The target was the MutT/nudix protein from Pseudomonas syringae group.

Target sequence: MKQRATVICKRDGQVLYVRKPKSRWALPGGKIEAGETPFQAAVRELCEETGLENLDLLYLAVYEKGEVTHYVFTTQVPASSEPSPQTNGLRPTISGP

Starting minibinder: VSEEDMEEFKRLYPFLIPGEEDGEGVEDYLWATPSEMYRRQLREIKEEGVTEDGLRWAIETLRDSREEAKREDPELFKELVELVRENQ

Predicted complex (target, then binder):
């Protein structure tokens, strides 16, 4: 059974979503590695995917979908903490003023 | 963590799709309300021409959040139902 950690990052009534190459928008998260707790994986994946660190992650739920078990965490992101895409060979897709 | 937080989760985050098993990295990020994200994802699927992957996303979203989606965003719910009905 596959196990993944997922994080709901909230700020000002909004939630952070990420998009990986050839993928739909999704909550930050990833596979729990051998020797990791779900909490450790959540922290690691959040940092790897968004650069967000030093957040107080709270365990929310376990959620099963298909053959995957998701350990879901929630956190509040201060306005001073801005995520950065952790890109690897990607084209810029951001459009902005 | 409370039962109220769990209900909020079920209501607002039904597209908790299993993350990429082996994603290389994040190409972009976005802050949005759950409703805004659902609408963005639906728009992108329609612009692609409703592939099998896009249809699967819509079916799973309806399955996972039917009651909550209908209550929270009736127009989005209607669009999801219509997309699934038209492409089966």
């Amino acid at each position: 059974m596959k196990q993944r950690a997922t994080v709901i990052c909230k700020r000002d009534g909004q939630v952070l979503y990420v998009r990986k190459p050839k993928s739909r928008w999704a909550l930050p998260g990833g596979k729990i590695e051998a020797g990791e707790t779900p909490f450790q994986a959540a922290v690691r994946e959040l940092c790897e995917e968004t650069g967000l660190e030093n957040l107080d992650l709270l365990y929310l739920a376990v959620y099963e979908k298909g053959e995957v078990t998701h350990y879901v965490f929630t956190t509040q992101v201060p306005a001073s903490s801005e995520p950065s895409p952790q890109t690897n060979g990607l084209r810029p897709t951001i459009s902005g003023p | 963590v409370s039962e109220e937080d769990m209900e909020e989760f079920k209501r607002l985050y039904p597209f908790l799709i299993p993350g990429e098993e082996d994603g290389e990295g994040v190409e972009d990020y976005l802050w949005a309300t759950p409703s805004e994200m659902y609408r963005r994802q639906l728009r992108e699927i329609k612009e692609e021409g409703v592939t099998e992957d896009g249809l699967r996303w819509a079916i799973e979203t309806l399955r996972d959040s039917r009651e909550e989606a209908k209550r929270e965003d009736p127009e989005l719910f209607k669009e999801l139902v219509e997309l699934v009905r038209e492409n089966q």

Every structure and effect reported here was computed by prediction, not measured.

## Design 1: I17P

The binder loop mutation I17P was predicted to strengthen binding greatly. Ile17 had only grazed target His70, whereas Pro17 lay against target Arg4 and Ala26 and formed a backbone hydrogen bond to His70. The binder's first helix also gained contacts with target Lys10, Tyr17 and Leu60. Proline restricts the backbone and may have held the loop in a complementary shape. This design became the running best.

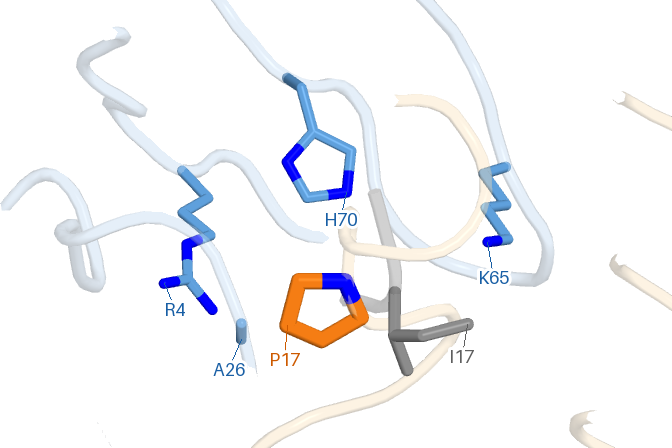
I17P with target Arg4, Ala26, Lys65 and His70; the old side chain is gray, the new one orange and target residues blue. Here and below, any dashes link polar atoms that lie close in one sampled model; the text goes by what most predictions agree on, which may be fewer bonds.

## Design 2: W31L

With W31L, in the binder's strand, the modelled interface deteriorated. Trp31 had spanned a broad target surface including Cys9, Arg11, Gln14, Leu16, Val77 and Pro83; leucine reached only Gln14 and Leu16. A smaller hydrophobic group apparently could not replace the indole ring, and Trp31 stayed.

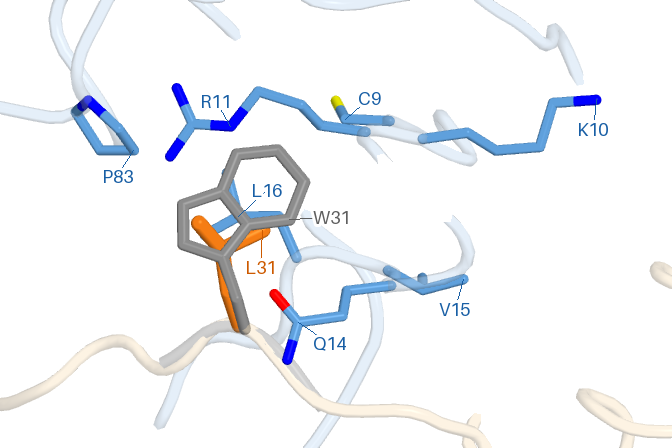
W31L with target Cys9, Arg11, Gln14, Leu16 and Pro83.

## Design 3: Y13W and P18W

Y13W in the first helix and P18W in the following loop were together predicted to impair binding, and were discarded. Trp13 preserved the contacts with target Tyr63 and Lys65. Trp18 lacked proline's backbone hydrogen bond with target Glu67, and binder Asp64 lost its salt bridge to target Lys65. Altered loop geometry was a plausible but unisolated cause.

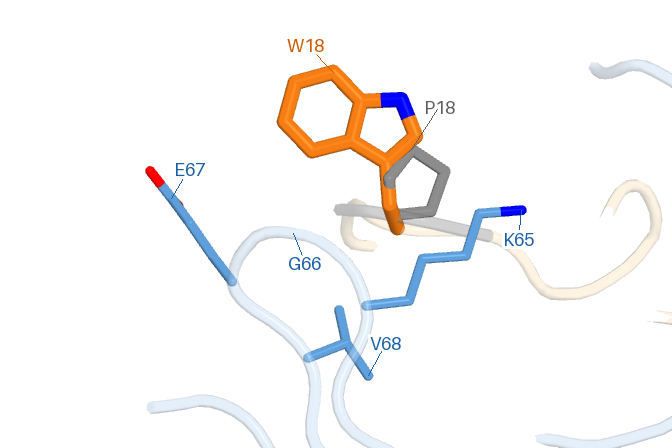
P18W with target Lys65, Gly66, Glu67 and Val68.

## Design 4: A32I and E60D

A32I in the strand and E60D in the third helix were predicted to be tolerated, leaving the running best in place. Like alanine, Ile32 touched target Tyr17 and paired its backbone with target Val15, an interaction that requires no particular side chain. Neither acid at binder position 60 did more than brush target Lys65.

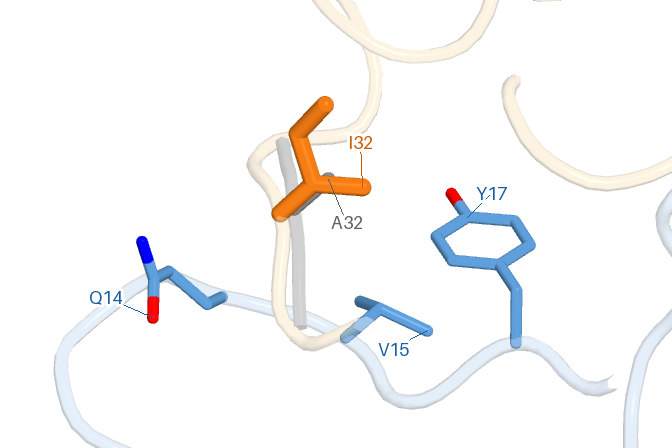
A32I with target Gln14, Val15 and Tyr17.

## Design 5: Y13D, D22E and E27K

Combining Y13D, D22E and E27K was predicted to weaken binding, so none was kept. Binder Asp13 and Glu60 gained salt bridges to target Lys65 as binder Asp64 lost its own. In the loop, Glu22 added a backbone hydrogen bond to target Ser23. In the strand, Lys27 remained paired with target Arg19 but lost contact with target Lys20. A positive charge beside these basic residues may have outweighed the gains.

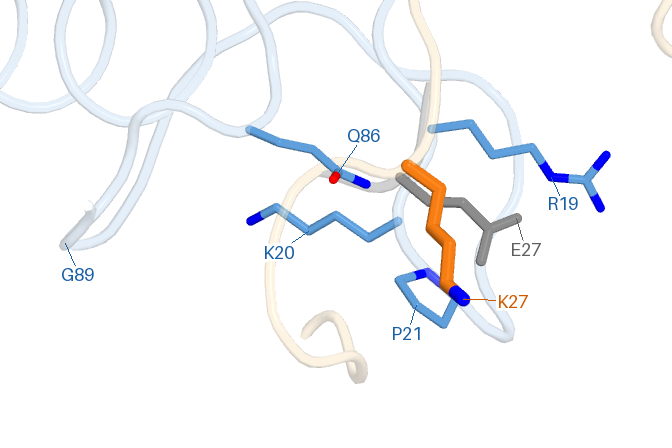
E27K with target Arg19, Lys20 and Pro21.

## Design 6: G19Y, Y29Q and M37W

G19Y, Y29Q and M37W were jointly predicted to be very damaging and were dropped. In the strand, Gln29 gave up tyrosine's contacts with target Leu16, Val18 and Ser84 and its hydrogen bond to target Pro83. In the second helix, Trp37 still met target Tyr17 and Trp25. Tyr19, like glycine, scarcely reached target Val68, but it may have strained the loop. The contacts alone could not assign the loss.

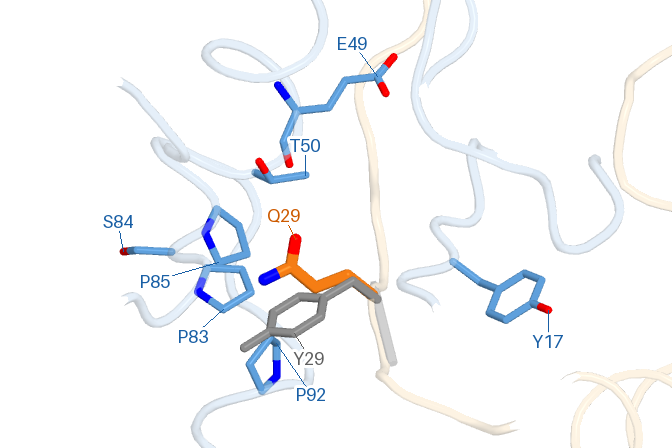
Y29Q with target Glu49, Pro83, Ser84 and Pro85.

## Design 7: P17Q and T51W

After the loop mutations P17Q and T51W, the modelled interface deteriorated. Gln17 hydrogen-bonded to target Arg4 but lost the backbone bond to target His70, and its binder neighbors Phe15, Leu16 and Pro18 each lost a contact. Trp51 hardly engaged the target. This was consistent with proline organizing the loop, and the running best stood.

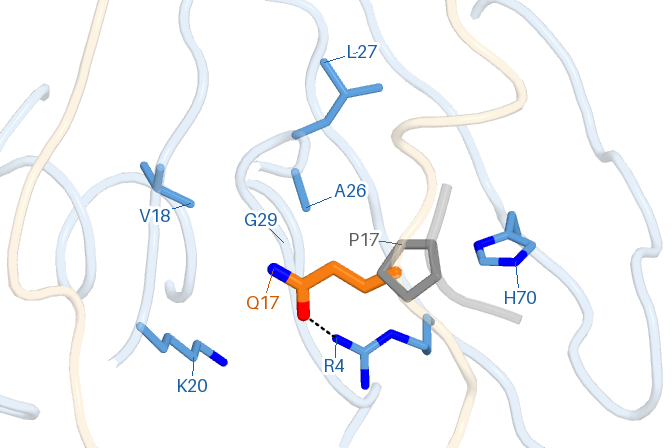
P17Q with target Arg4, Ala26 and His70.

## Design 8: V26A

V26A, just before the strand, was predicted to weaken binding. Valine had nestled among target Val18, Lys20 and Glu49; alanine retained only Val18, though it added a backbone hydrogen bond with target Gln86. More distant contacts with target Tyr63 and Lys65 also lapsed. A methyl group probably underfilled the site, and Val26 stayed.

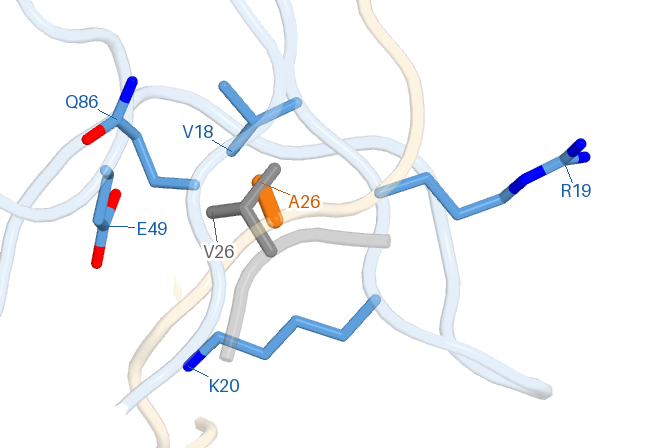
V26A with target Val18, Lys20, Glu49 and Gln86.

## Design 9: Y13K and A32G

Y13K with A32G was predicted to improve binding, and both entered the running best. Lys13 maintained tyrosine's contacts with target Tyr63 and Lys65, suggesting that a ring was unnecessary. Gly32 stayed paired with target Val15 and exchanged packing against target Tyr17 for a backbone hydrogen bond to it. Binder Glu60 gained a salt bridge to target Lys65. Neither mutation could be credited alone.

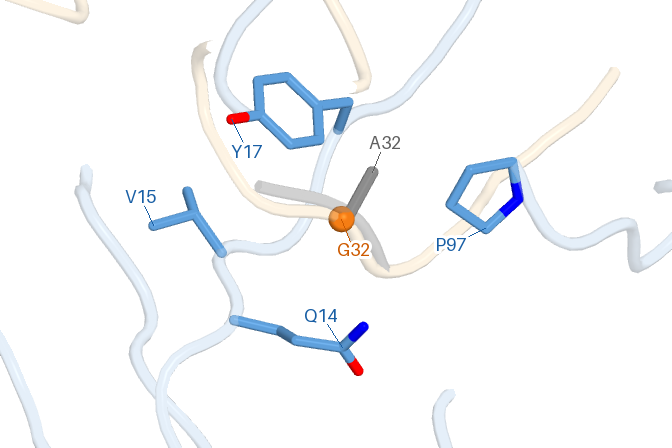
A32G with target Gln14, Val15 and Tyr17.

## Design 10: F15V and V26M

The loop mutations F15V and V26M were predicted to impair binding severely and were not retained. Val15 lacked phenylalanine's contact with target Ala26 and its backbone pairing with target Leu27, while binder Pro18 let go of target Lys65 and Glu67. Met26 left target Lys20 and extended toward target Pro83 and Pro85. Its wider reach apparently could not offset a less well seated loop.

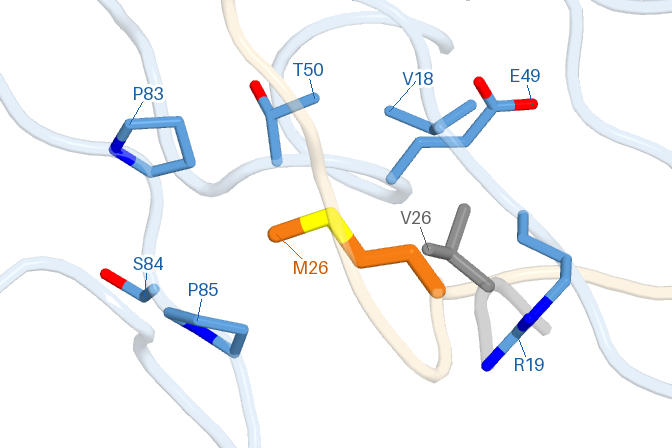
V26M with target Val18, Glu49, Thr50, Pro83 and Pro85.

## Design 11: E24Q, V26I and E44S

With E24Q, V26I and E44S, the modelled interface deteriorated sharply, and all were discarded. Gln24 rested on target Pro21, and Ile26 kept valine's partners. In the second helix, however, the short Ser44 lost glutamate's salt bridge to target Arg19 and hydrogen bond to target Trp25. This was the likeliest cause, although contacts with target Ala26 and Leu27 also diminished.

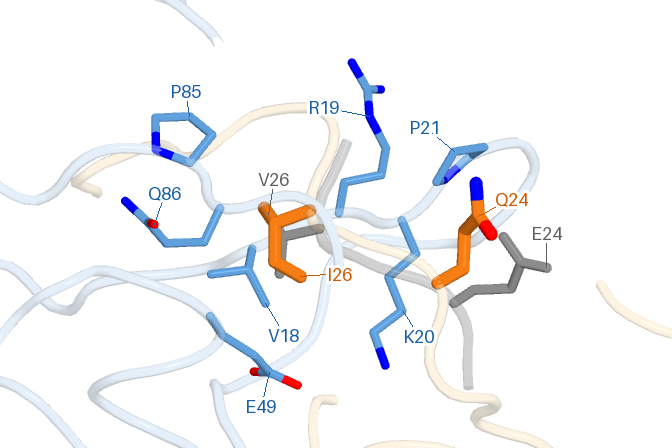
V26I and E24Q with target Val18, Lys20, Pro21 and Glu49.

## Design 12: E8L, F9L and A69V

E8L, F9L and A69V were together predicted to be advantageous and were carried forward. In the first helix, Leu8 added target Ile8 and Lys10 to glutamate's contact with target Val15. Leu9 kept target Ile8, Leu60 and Val72 while relinquishing Ala61 and Tyr63, and binder Asp5 gained a hydrogen bond to target Thr74. Binder position 69 made no lasting contact before or after. The paired leucines may have fitted this largely hydrophobic face better.

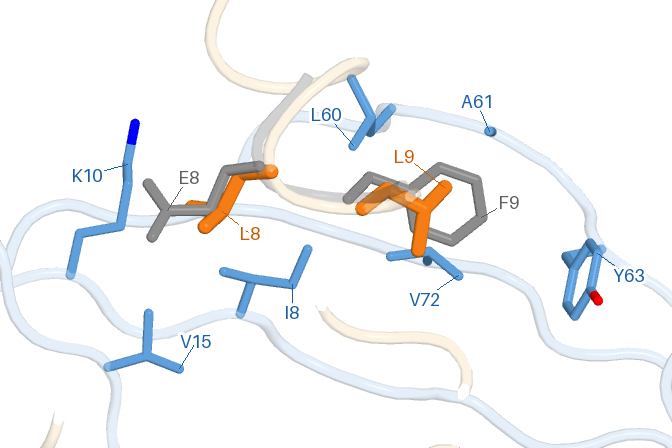
E8L and F9L with target Ile8, Lys10, Val15, Leu60 and Val72.

## Design 13: Y29R

Y29R left predicted binding essentially unchanged and was not adopted. Arginine traded tyrosine's packing against target Leu16, Val18, Pro83 and Ser84 for a hydrogen bond to the backbone of target Glu49. Either that bond compensated or the ring contributed little, a reason not to blame Y29Q alone for design 6.

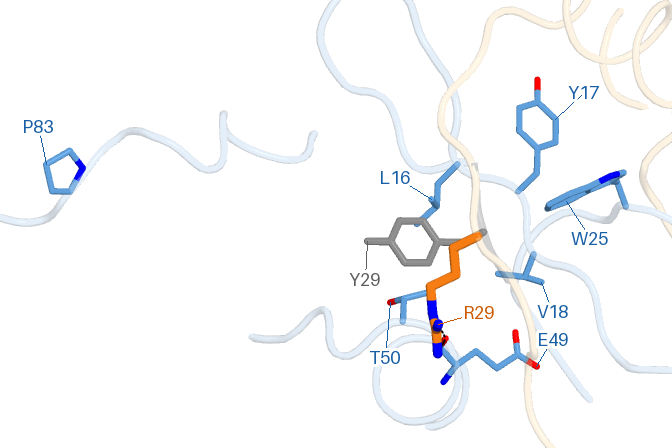
Y29R with target Leu16, Val18, Glu49 and Pro83.

## Design 14: M6L and E20W

M6L in the first helix and E20W in the loop were predicted to be tolerated, without displacing the running best. Leu6 kept target Leu60 but not Ala61. Trp20 still lay against target Lys2 without glutamate's salt bridge, suggesting that this ion pair was dispensable.

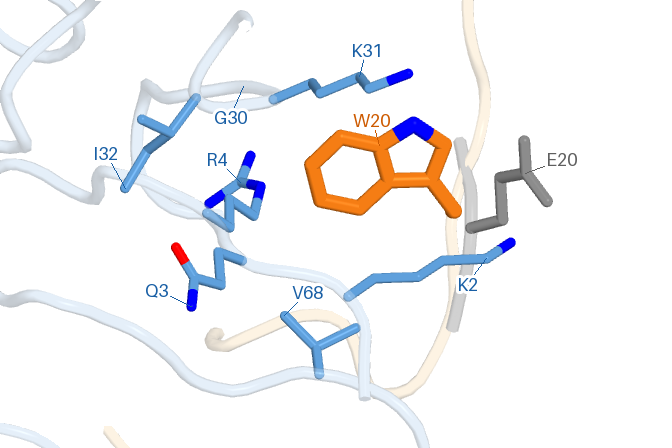
E20W with target Lys2, Gln3, Arg4 and Lys31.

## Design 15: G25L and G32S

G25L and G32S together were predicted to weaken binding, so both glycines stayed. In the loop, Leu25 merely skimmed the target. Ser32 reverted to alanine-like packing on target Tyr17, losing the backbone bond to it, and binder Leu16 and Pro17 lost backbone bonds to target Lys65 and His70. Glycine's conformational freedom may have mattered at either site, though bulk at position 32 had been tolerated in design 4.

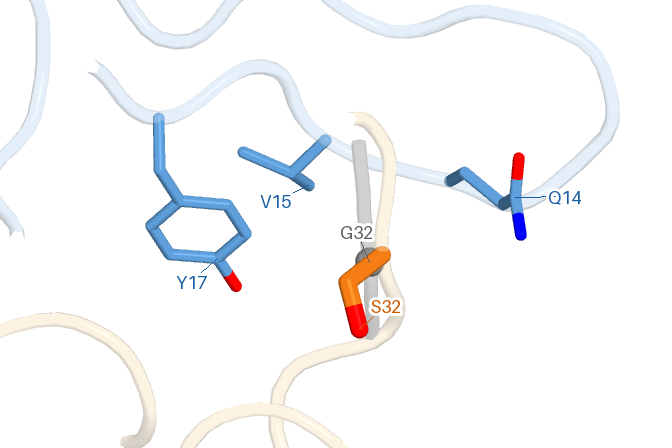
G32S with target Gln14, Val15 and Tyr17.

## Design 16: G19L and R40P

G19L with R40P was predicted to be highly damaging and was rejected. Binder Gly19 and Arg40 had only brushed target Val68 and Trp25, respectively, and their replacements did no more, so direct contacts explained little. Proline may have disrupted the second helix, or leucine may have distorted a loop dependent on glycine.

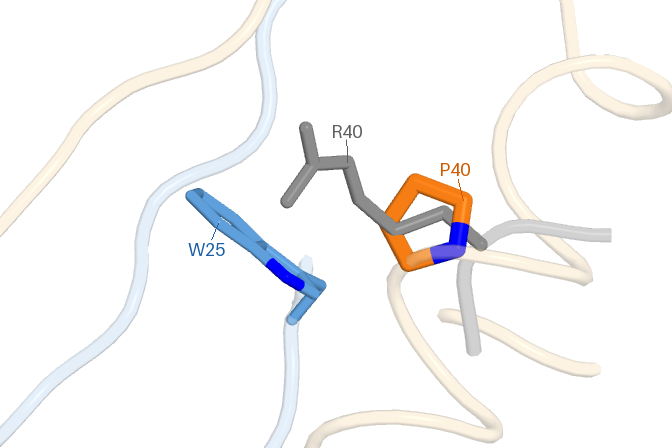
R40P with target Trp25.

## Design 17: E20Q and R40A

With E20Q and R40A, the modelled interface held steady, and the running best remained. Gln20 lost the salt bridge to target Lys2 but touched target Lys31 and hydrogen-bonded to the backbone of target Gln3. Ala40 made no stable contact. Its tolerance suggested that design 16 had suffered from proline or from G19L rather than from losing arginine.

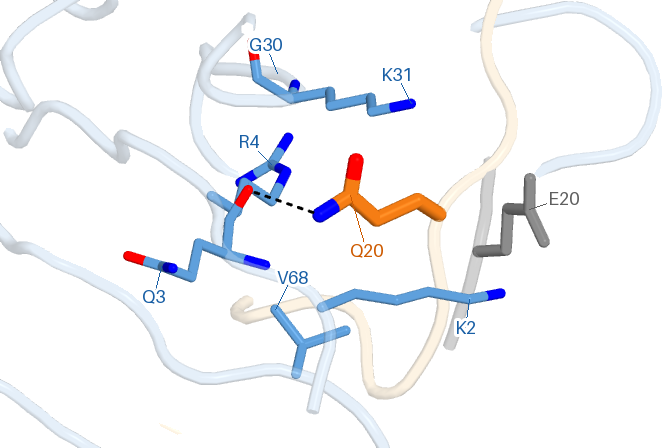
E20Q with target Lys2, Gln3 and Lys31.

## The final design

The best overall was design 12, which carried E8L, F9L, Y13K, I17P, A32G and A69V and was predicted to bind far better than the start.

Final sequence: VSEEDMELLKRLKPFLPPGEEDGEGVEDYLWGTPSEMYRRQLREIKEEGVTEDGLRWAIETLRDSREEVKREDPELFKELVELVRENQ

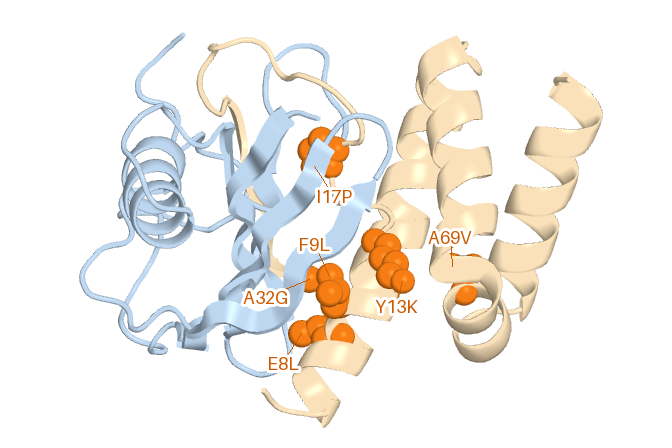
The final complex, with the target pale blue, the binder pale orange and side chains that differ from the start as orange spheres.

## What the predictions favored

The predictions favored a binder strand, residues 27 to 32, paired through its backbone with target Val15, Tyr17 and Arg19. Single mutations supported a large aromatic at binder position 31, valine over alanine at 26, and proline at 17 beside target Arg4 and His70.

Combined mutations gave less certain support to leucines at binder positions 8 and 9, lysine at 13 with glycine at 32, and Phe15 and Pro18 in the binder loop. They also favored acidic Glu27 and Glu44 facing the target's basic Arg19. Binder positions 6, 20, 29 and 40 each accepted a substitution with little predicted effect.

The modelled outcomes argued against shrinking binder Trp31 or Val26 and, more tentatively, against replacing its loop prolines, adding bulk at Gly19 or Gly25, placing a positive charge at 27, or putting proline in the second helix.